Biochemist: Our target is a VapC45 PIN-like domain-containing protein from Hyphomicrobiales: MDRVLSAEGRWIVISSDWRITRNKAEYNAFRSSHLVGFFLSKGLYQSPLTKQIERVLALWQAIETQAGLVQGGAMFELSMTSTRVKQL

The starting binder is a nanobody: QVQLVESGGGLVQAGGSLRLSCAASGFTSDIYAMAWFRRAPGKEREFVAAIFIRGDRPFYTDSVKGRFTISRDHAKNTVSLQMNSLRPEDTAVYYCAAAYIPEGWRRLFVPLYWGQGTRVTVSA

Computed backbone of the complex, before any changes:
């Protein structure tokens, strides 16, 4: 069961499932949605879950800020070390 | 159903202390971490502190390290934030949040549940 994080009426999805960006049907569905996706880089999703959560919490202000600045369907990458999110 | 209730906010002079508490109820899954966030007037919500349930490991944002201490009471399923050496820039509504990871999960939903917040005002 999937749950979608909500931030002031914006639906934030944080995921390690890169198939969403590569499967044509999933990609098109996501691009047409109100969701904003933040995908964990390979280095990050291969890390222990505690590190993944620490990183998401530390970047939360940037995640919420970025989600408020873009239209639905935008996709970003979260990395292990960068203080910025990278748009895909 | 799922509820997070913050308490302990108030007005305090700079250099003073406050202790916030967050009680969690109604969860159907294991909580992986509990956290405090804050929102200052006109700003976005920012991370303050978290505690991982396994191992009671705290994690803090840099601006509160050494001044704030997060802890939890296993018996009461509560989390507290001891705030010492308070500064006017700590003025904010403080929110409790809970994170959990569904079984078989490949997506992270953090933070998933928010309390209503408790106001902290630090006067110069």
């Amino acid at each position: 069961m999937d749950r979608v994080l909500s931030a002031e009426g914006r639906w934030i999805v944080i995921s390690s499932d890169w198939r969403i960006t590569r499967n044509k049907a999933e990609y098109n569905a996501f691009r047409s949605s109100h969701l904003v996706g933040f995908f964990l880089s390979k280095g990050l999703y291969q890390s222990p879950l505690t590190k993944q959560i620490e990183r998401v919490l530390a970047l939360w202000q940037a995640i919420e800020t970025q989600a408020g600045l873009v239209q639905g369907g935008a996709m970003f990458e979260l990395s292990m070390t960068s203080t910025r999110v990278k748009q895909l | 159903q799922v509820q997070l209730v913050e308490s302990g906010g108030g007005l305090v002079q700079a250099g003073g202390s406050l202790r916030l508490s967050c009680a969690a109820s109604g969860f159907t899954s294991d909580i992986y971490a509990m956290a405090w966030f804050r929102r200052a007037p006109g700003k976005e919500r920012e991370f303050v502190a978290a505690i991982f349930i396994r191992g009671d490991r705290p994690f803090y944002t840099d601006s509160v390290k050494g001044r704030f201490t997060i802890s939890r009471d296993h018996a009461k399923n509560t989390v507290s934030l001891q705030m010492n050496s308070l500064r006017p820039e700590d003025t904010a509504v403080y929110y409790c949040a809970a994170a959990y990871i569904p079984e078989g999960w490949r997506r992270l939903f953090v933070p998933l549940y928010w309390g209503q917040g408790t106001r902290v005002t630090v006067s110069a």

How does it sit?

Structural biologist: Its Tyr32, Phe37, Phe47, Phe52 and Phe59 cover a helical stretch of the target, from Leu49 to Trp60. Framework Arg39 and Arg45 form salt bridges with target Glu8 and Glu64, while CDR3 meets the target's N-terminal residues. Numbering is sequential along each chain. However plausible, all these structures and binding effects are computed, not measured.

Biochemist: Binder Pro111, in CDR3, rests on target Leu5. Any binding benefit from P111K?

Structural biologist: Yes, a predicted benefit, so this mutant becomes the incumbent, the design we edit until something beats it. Lys111 has no lasting partner, but binder Glu44, Phe47 and Val110 gain contacts with target Gln61, Ala58 and Ile14, respectively. Removing proline may let the loop settle differently.

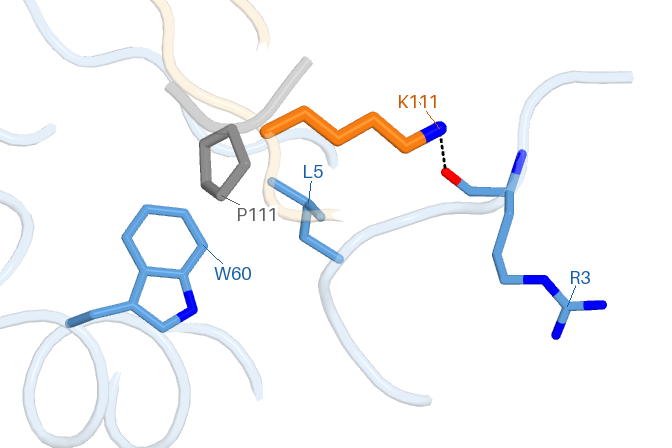
P111K near target Arg3, Leu5 and Trp60, with the old side chain gray, the new one orange and target residues blue. Each close-up shows one of several predicted models, with close polar atoms joined by dashes; some don't hold up in repeat predictions, and the text doesn't count them.

Biochemist: CDR3's Arg106 forms a salt bridge with target Asp17 but lies near the like-charged Arg19. How would you classify R106K?

Structural biologist: Neutral for predicted affinity. Lysine only grazes target Ser16, so losing both an attraction and a repulsion may even out.

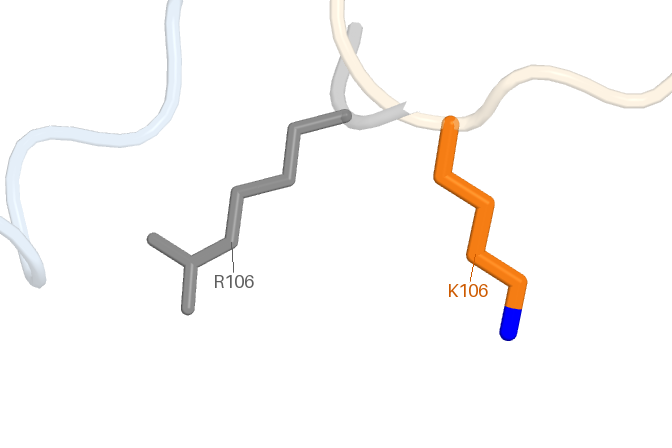
R106K, with the old binder laid onto the new pose and no target residue close enough to draw.

Biochemist: CDR2's Phe52 lies against target Thr50, Ile53 and Glu54. What affinity change is expected for F52S?

Structural biologist: A predicted decrease. Serine keeps only Thr50, and binder Phe59 loses target Leu57. So small a side chain probably covers the helix poorly.

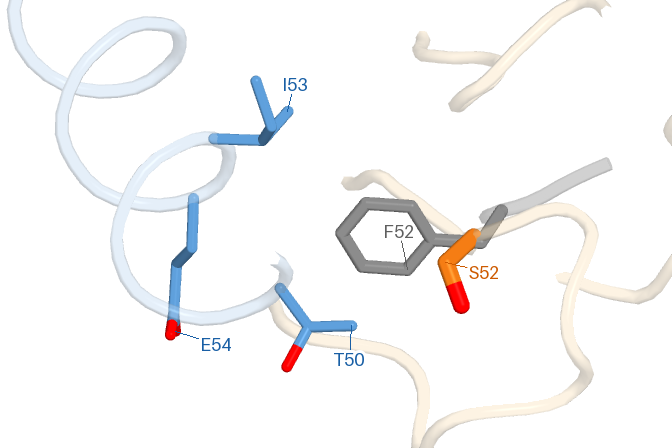
F52S beside target Thr50, Ile53 and Glu54.

Biochemist: I'm thinking about Y32F in CDR1, where tyrosine touches target Leu49 and Ile53. Worth it?

Structural biologist: Not for binding; no change is expected. Phenylalanine keeps both contacts, and binder Leu108 also reaches Ile53. The hydroxyl seems dispensable against these hydrophobic residues.

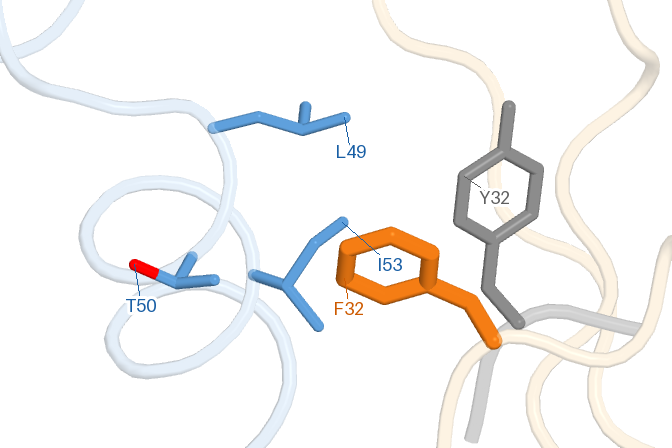
Y32F with target Leu49, Thr50 and Ile53.

Biochemist: CDR2's Arg57 makes a salt bridge to target Glu54. Is complex formation favoured or disfavoured by R57Y?

Structural biologist: Neither, as modelled. Tyrosine hardly reaches Glu54, suggesting that the bridge contributes little at this stage.

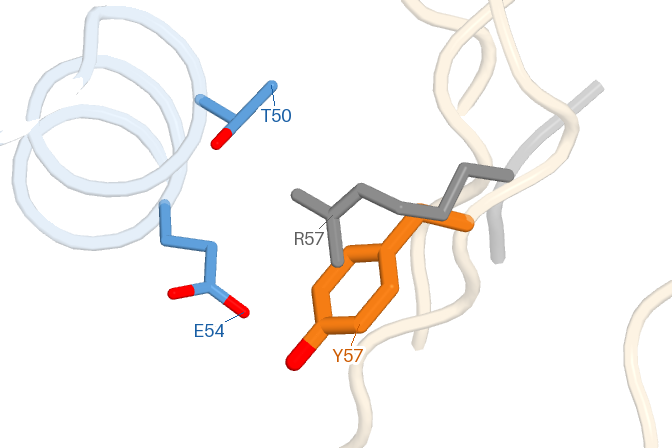
R57Y near target Thr50 and Glu54.

Biochemist: CDR2's Phe59 contacts target Glu54 and Leu57. If I order F59L, should it bind better or worse than the incumbent?

Structural biologist: Worse; predicted binding drops. Leucine retains only Glu54. Binder Glu44 gains a hydrogen bond to target Gln61, but binder Phe47 and Leu112 lose target Ala58 and Leu57. The ring may support the surrounding packing.

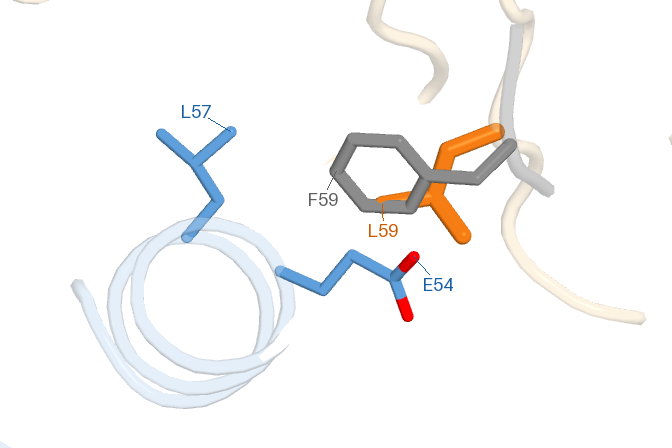
F59L beside target Glu54 and Leu57.

Biochemist: Binder Phe52 covers target Thr50, Ile53 and Glu54, while CDR3's Phe109 now touches target Trp11 and Val13. Any benefit from F52E+F109K?

Structural biologist: No benefit or harm is predicted. Glu52 keeps Thr50 and Lys109 keeps Trp11. Binder Tyr100 also meets Trp11, and binder Val110 gains a backbone hydrogen bond with target Ile12, perhaps offsetting the lost packing.

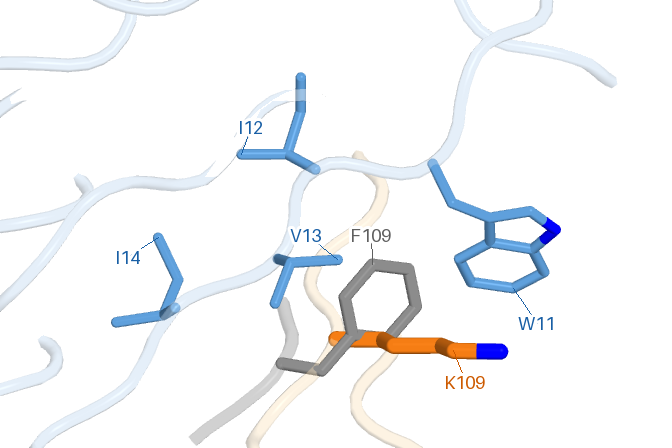
F109K with target Trp11, Ile12, Val13 and Ile14.

Biochemist: CDR3's Tyr100 and Pro102 have no persistent target contacts. Is Y100D+P102R affinity-enhancing, affinity-reducing or neutral?

Structural biologist: Strongly affinity-enhancing in the prediction, making it the new incumbent. The pose shifts, and both new residues lie against target Trp11. Binder Glu103 and Arg107 reach target Leu49 and Val13, and binder Arg106 pairs backbones with target Ser16, though binder Val110 loses target Ile14. Arginine suits an aromatic face, and removing proline may free the loop, but neither edit can be credited alone.

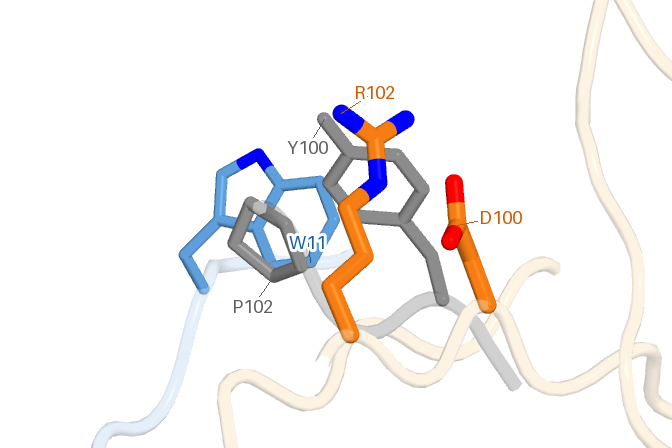
Y100D+P102R beside target Trp11.

Biochemist: CDR2's Ala50 just brushes target Leu57. What affinity change should A50P bring?

Structural biologist: None to speak of is predicted. Proline's contact is equally marginal. Binder Arg45 loses its hydrogen bond to target Gln61, and binder Arg57 its bridge to target Glu54, apparently at little cost.

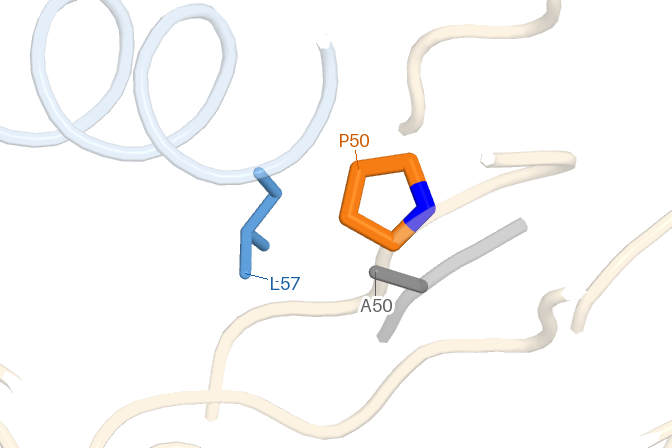
A50P near target Leu57.

Biochemist: Binder Arg106 now hydrogen-bonds to target Ser16 through its backbone, touches Asp17 and remains near Arg19. Is R106K worthwhile in this pose?

Structural biologist: Not for binding, which is expected to hold steady. Lysine keeps the Ser16 and Asp17 contacts and avoids Arg19. Those backbone bonds presumably don't need arginine.

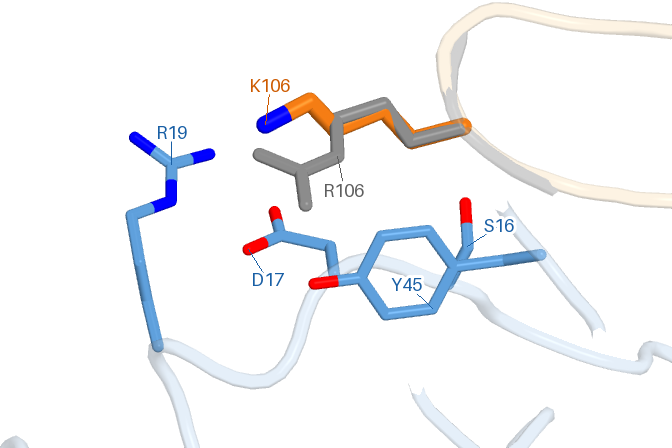
R106K with target Ser16, Asp17, Arg19 and Tyr45.

Biochemist: Binder Lys111 now lies along target Gly9, Arg10 and Trp11. Does K111R favour or disfavour the complex?

Structural biologist: Neither, by prediction. Arginine keeps Arg10 and Trp11, so either long, basic side chain seems to fit this loop.

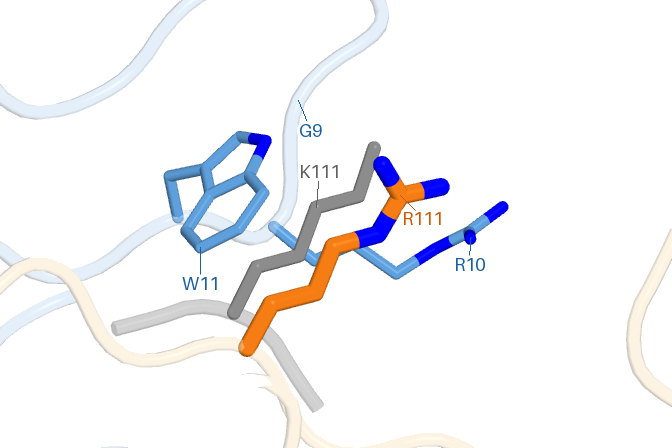
K111R beside target Gly9, Arg10 and Trp11.

Biochemist: Binder Tyr32 now only skims target Leu49. Would Y32H bind better or worse than the incumbent?

Structural biologist: About the same, as computed. Histidine rests on target Ile53, and this position appears to accept various rings.

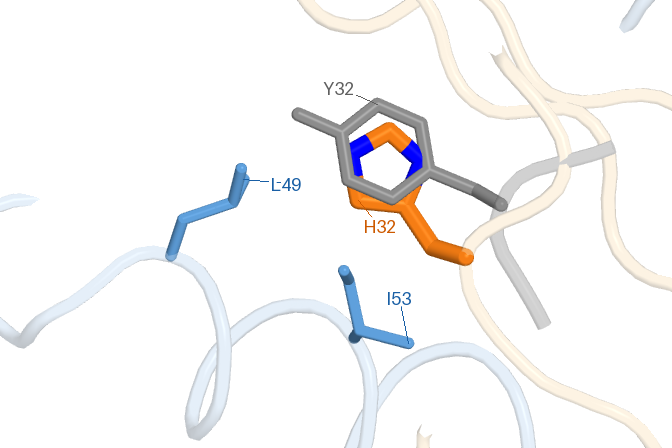
Y32H near target Leu49 and Ile53.

Biochemist: Binder Phe52 still covers target Thr50, Ile53 and Glu54, and binder Phe109 covers target Trp11 and Val13. Any gain from F52Y+F109Q?

Structural biologist: No predicted gain, and no loss. Tyr52 keeps Thr50 and Ile53 and hydrogen-bonds to Thr50's backbone; Gln109 keeps Trp11. Binder Leu112 and Trp114 add backbone bonds with target Gly9 and Ala7, possibly balancing the reduced packing.

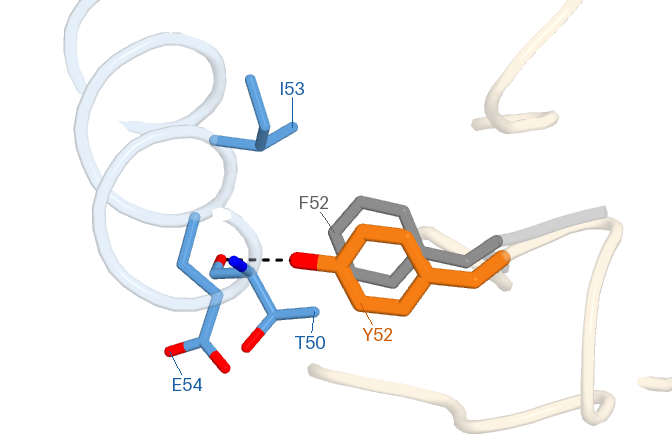
F52Y with target Thr50, Ile53 and Glu54.

Biochemist: Binder Arg57 hydrogen-bonds to target Thr50 and bridges to Glu54, while binder Arg106 holds target Ser16 and Asp17. How does R57S+R106I classify?

Structural biologist: Affinity-reducing, as modelled. Ser57 has no stable contact, whereas Ile106 retains both partners. Losing Arg57's polar contacts may matter in this pose, but tyrosine was tolerated there earlier, and isoleucine could share the blame.

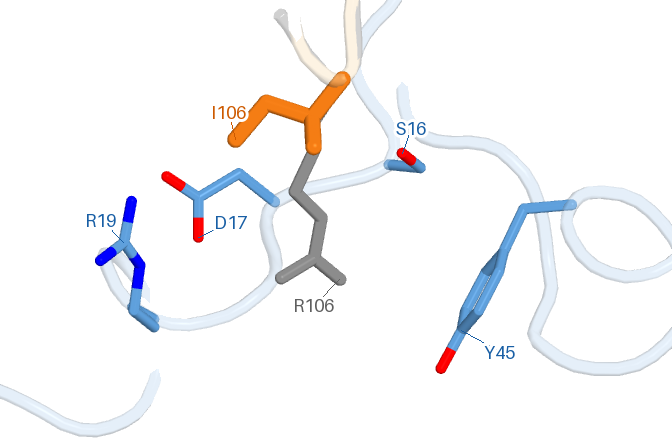
R106I with target Ser16, Asp17, Arg19 and Tyr45.

Biochemist: Binder Phe59 now touches just target Glu54. What affinity change is expected from F59Y?

Structural biologist: Essentially none is expected. Tyrosine keeps that contact. Given the earlier drop with leucine, the aromatic ring may be what counts.

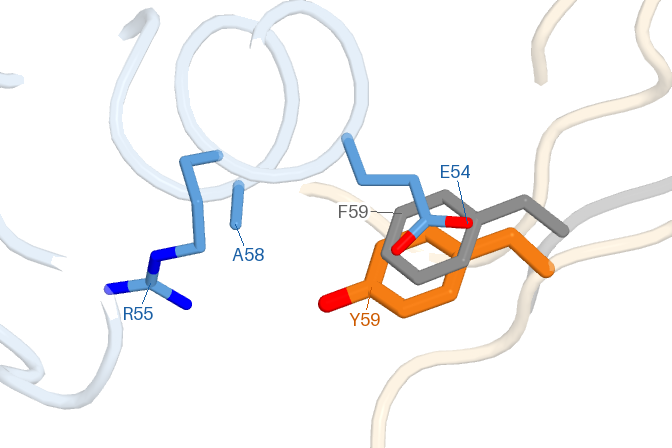
F59Y near target Glu54, Arg55 and Ala58.

Biochemist: CDR3's Leu112 sits against target Leu57 and Trp60. Is L112F worth making?

Structural biologist: Not for affinity; the prediction is level. Phenylalanine keeps both contacts and adds a backbone bond with target Gly9, while binder Trp114 adds one with target Ala7. The contacts don't explain why these additions bring no gain.

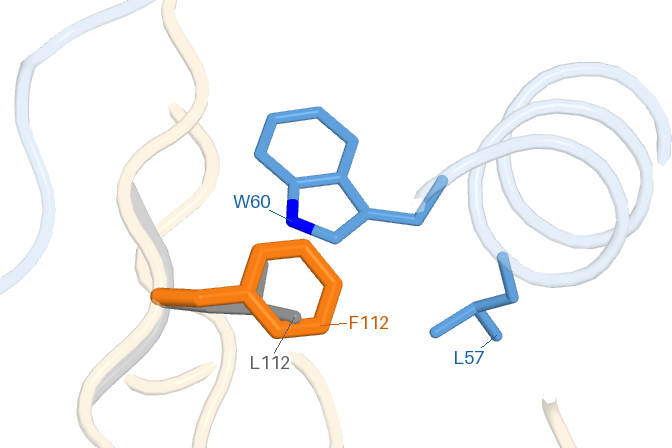
L112F beside target Leu57 and Trp60.

Biochemist: CDR3's Val110 pairs backbones with target Ile12 and touches Val56 and Trp60, next to binder Leu112 on target Leu57 and Trp60. Is complex formation favoured by V110I+L112W?

Structural biologist: It is predicted to be heavily disfavoured. Ile110 keeps the backbone bond but trades Val56 and Trp60 for target Ile14; Trp112 keeps its partners. Framework contacts rearrange, and binder Phe47 and Phe52 lose target Ala58 and Thr50. The combined bulk may crowd the helix, though neither edit is isolated.

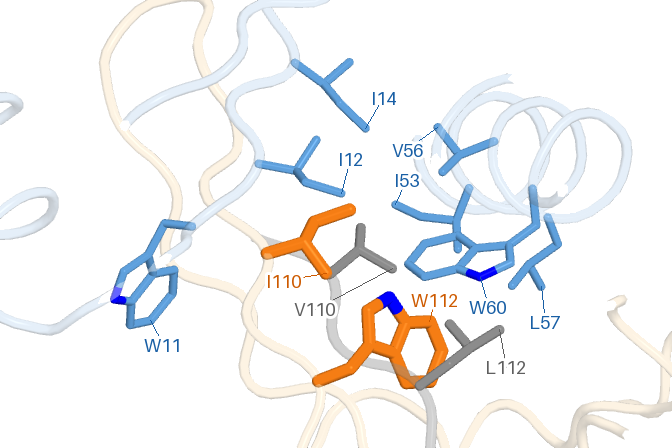
V110I+L112W among target residues including Ile12, Ile14, Val56, Leu57 and Trp60.

Biochemist: Binder Asp100 and Arg102 both touch target Trp11. Would ordering D100F+R102W get me better or worse binding than the incumbent?

Structural biologist: Worse, according to the prediction. Trp102 keeps Trp11, but Phe100 finds no steady partner. Despite new contacts with target Ile14 and Ser15, binder Arg107 and Lys111 lose target Val13 and Arg10. The charged pair may shape the loop better than two aromatics.

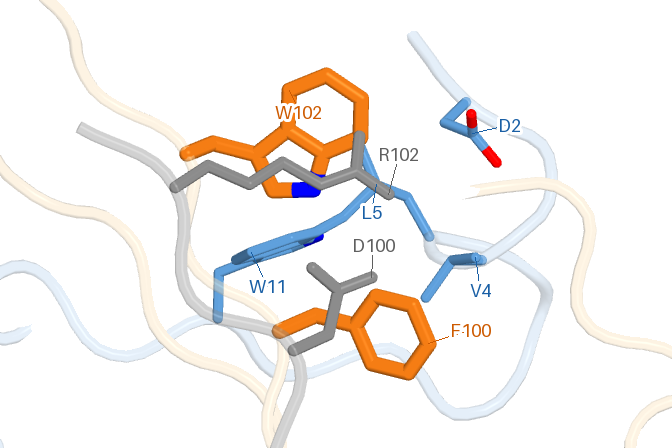
D100F+R102W with target Asp2, Val4, Leu5 and Trp11.

Biochemist: Which design is best overall?

Structural biologist: The one carrying Y100D+P102R+P111K: QVQLVESGGGLVQAGGSLRLSCAASGFTSDIYAMAWFRRAPGKEREFVAAIFIRGDRPFYTDSVKGRFTISRDHAKNTVSLQMNSLRPEDTAVYYCAAADIREGWRRLFVKLYWGQGTRVTVSA

It is predicted to bind far better than the start, with moderate confidence in its interface.

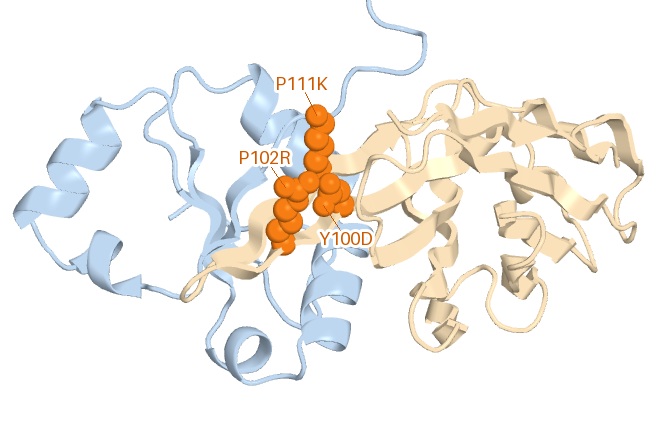
The final complex, with the target pale blue, the binder pale orange and the Y100D+P102R+P111K side chains as orange spheres.

Biochemist: So what does this target want from a binder?

Structural biologist: The predictions favour a CDR3 whose backbone, at 106, 108 and 110, pairs along target Ile12 to Ser16. They favour binder Asp100 and Arg102 together beside target Trp11, and lysine or arginine at 111. The target helix is covered by binder Phe37, Phe47 and Trp114, with Val110, leucine or phenylalanine at 112, and an aromatic ring at 59.

Binder position 32 accepts several rings, 106 takes either lysine or arginine, and 52 and 109 tolerate some paired polar replacements. The predictions argue against serine at 52, leucine at 59, R57S+R106I, D100F+R102W and, above all, the combined bulk of V110I+L112W.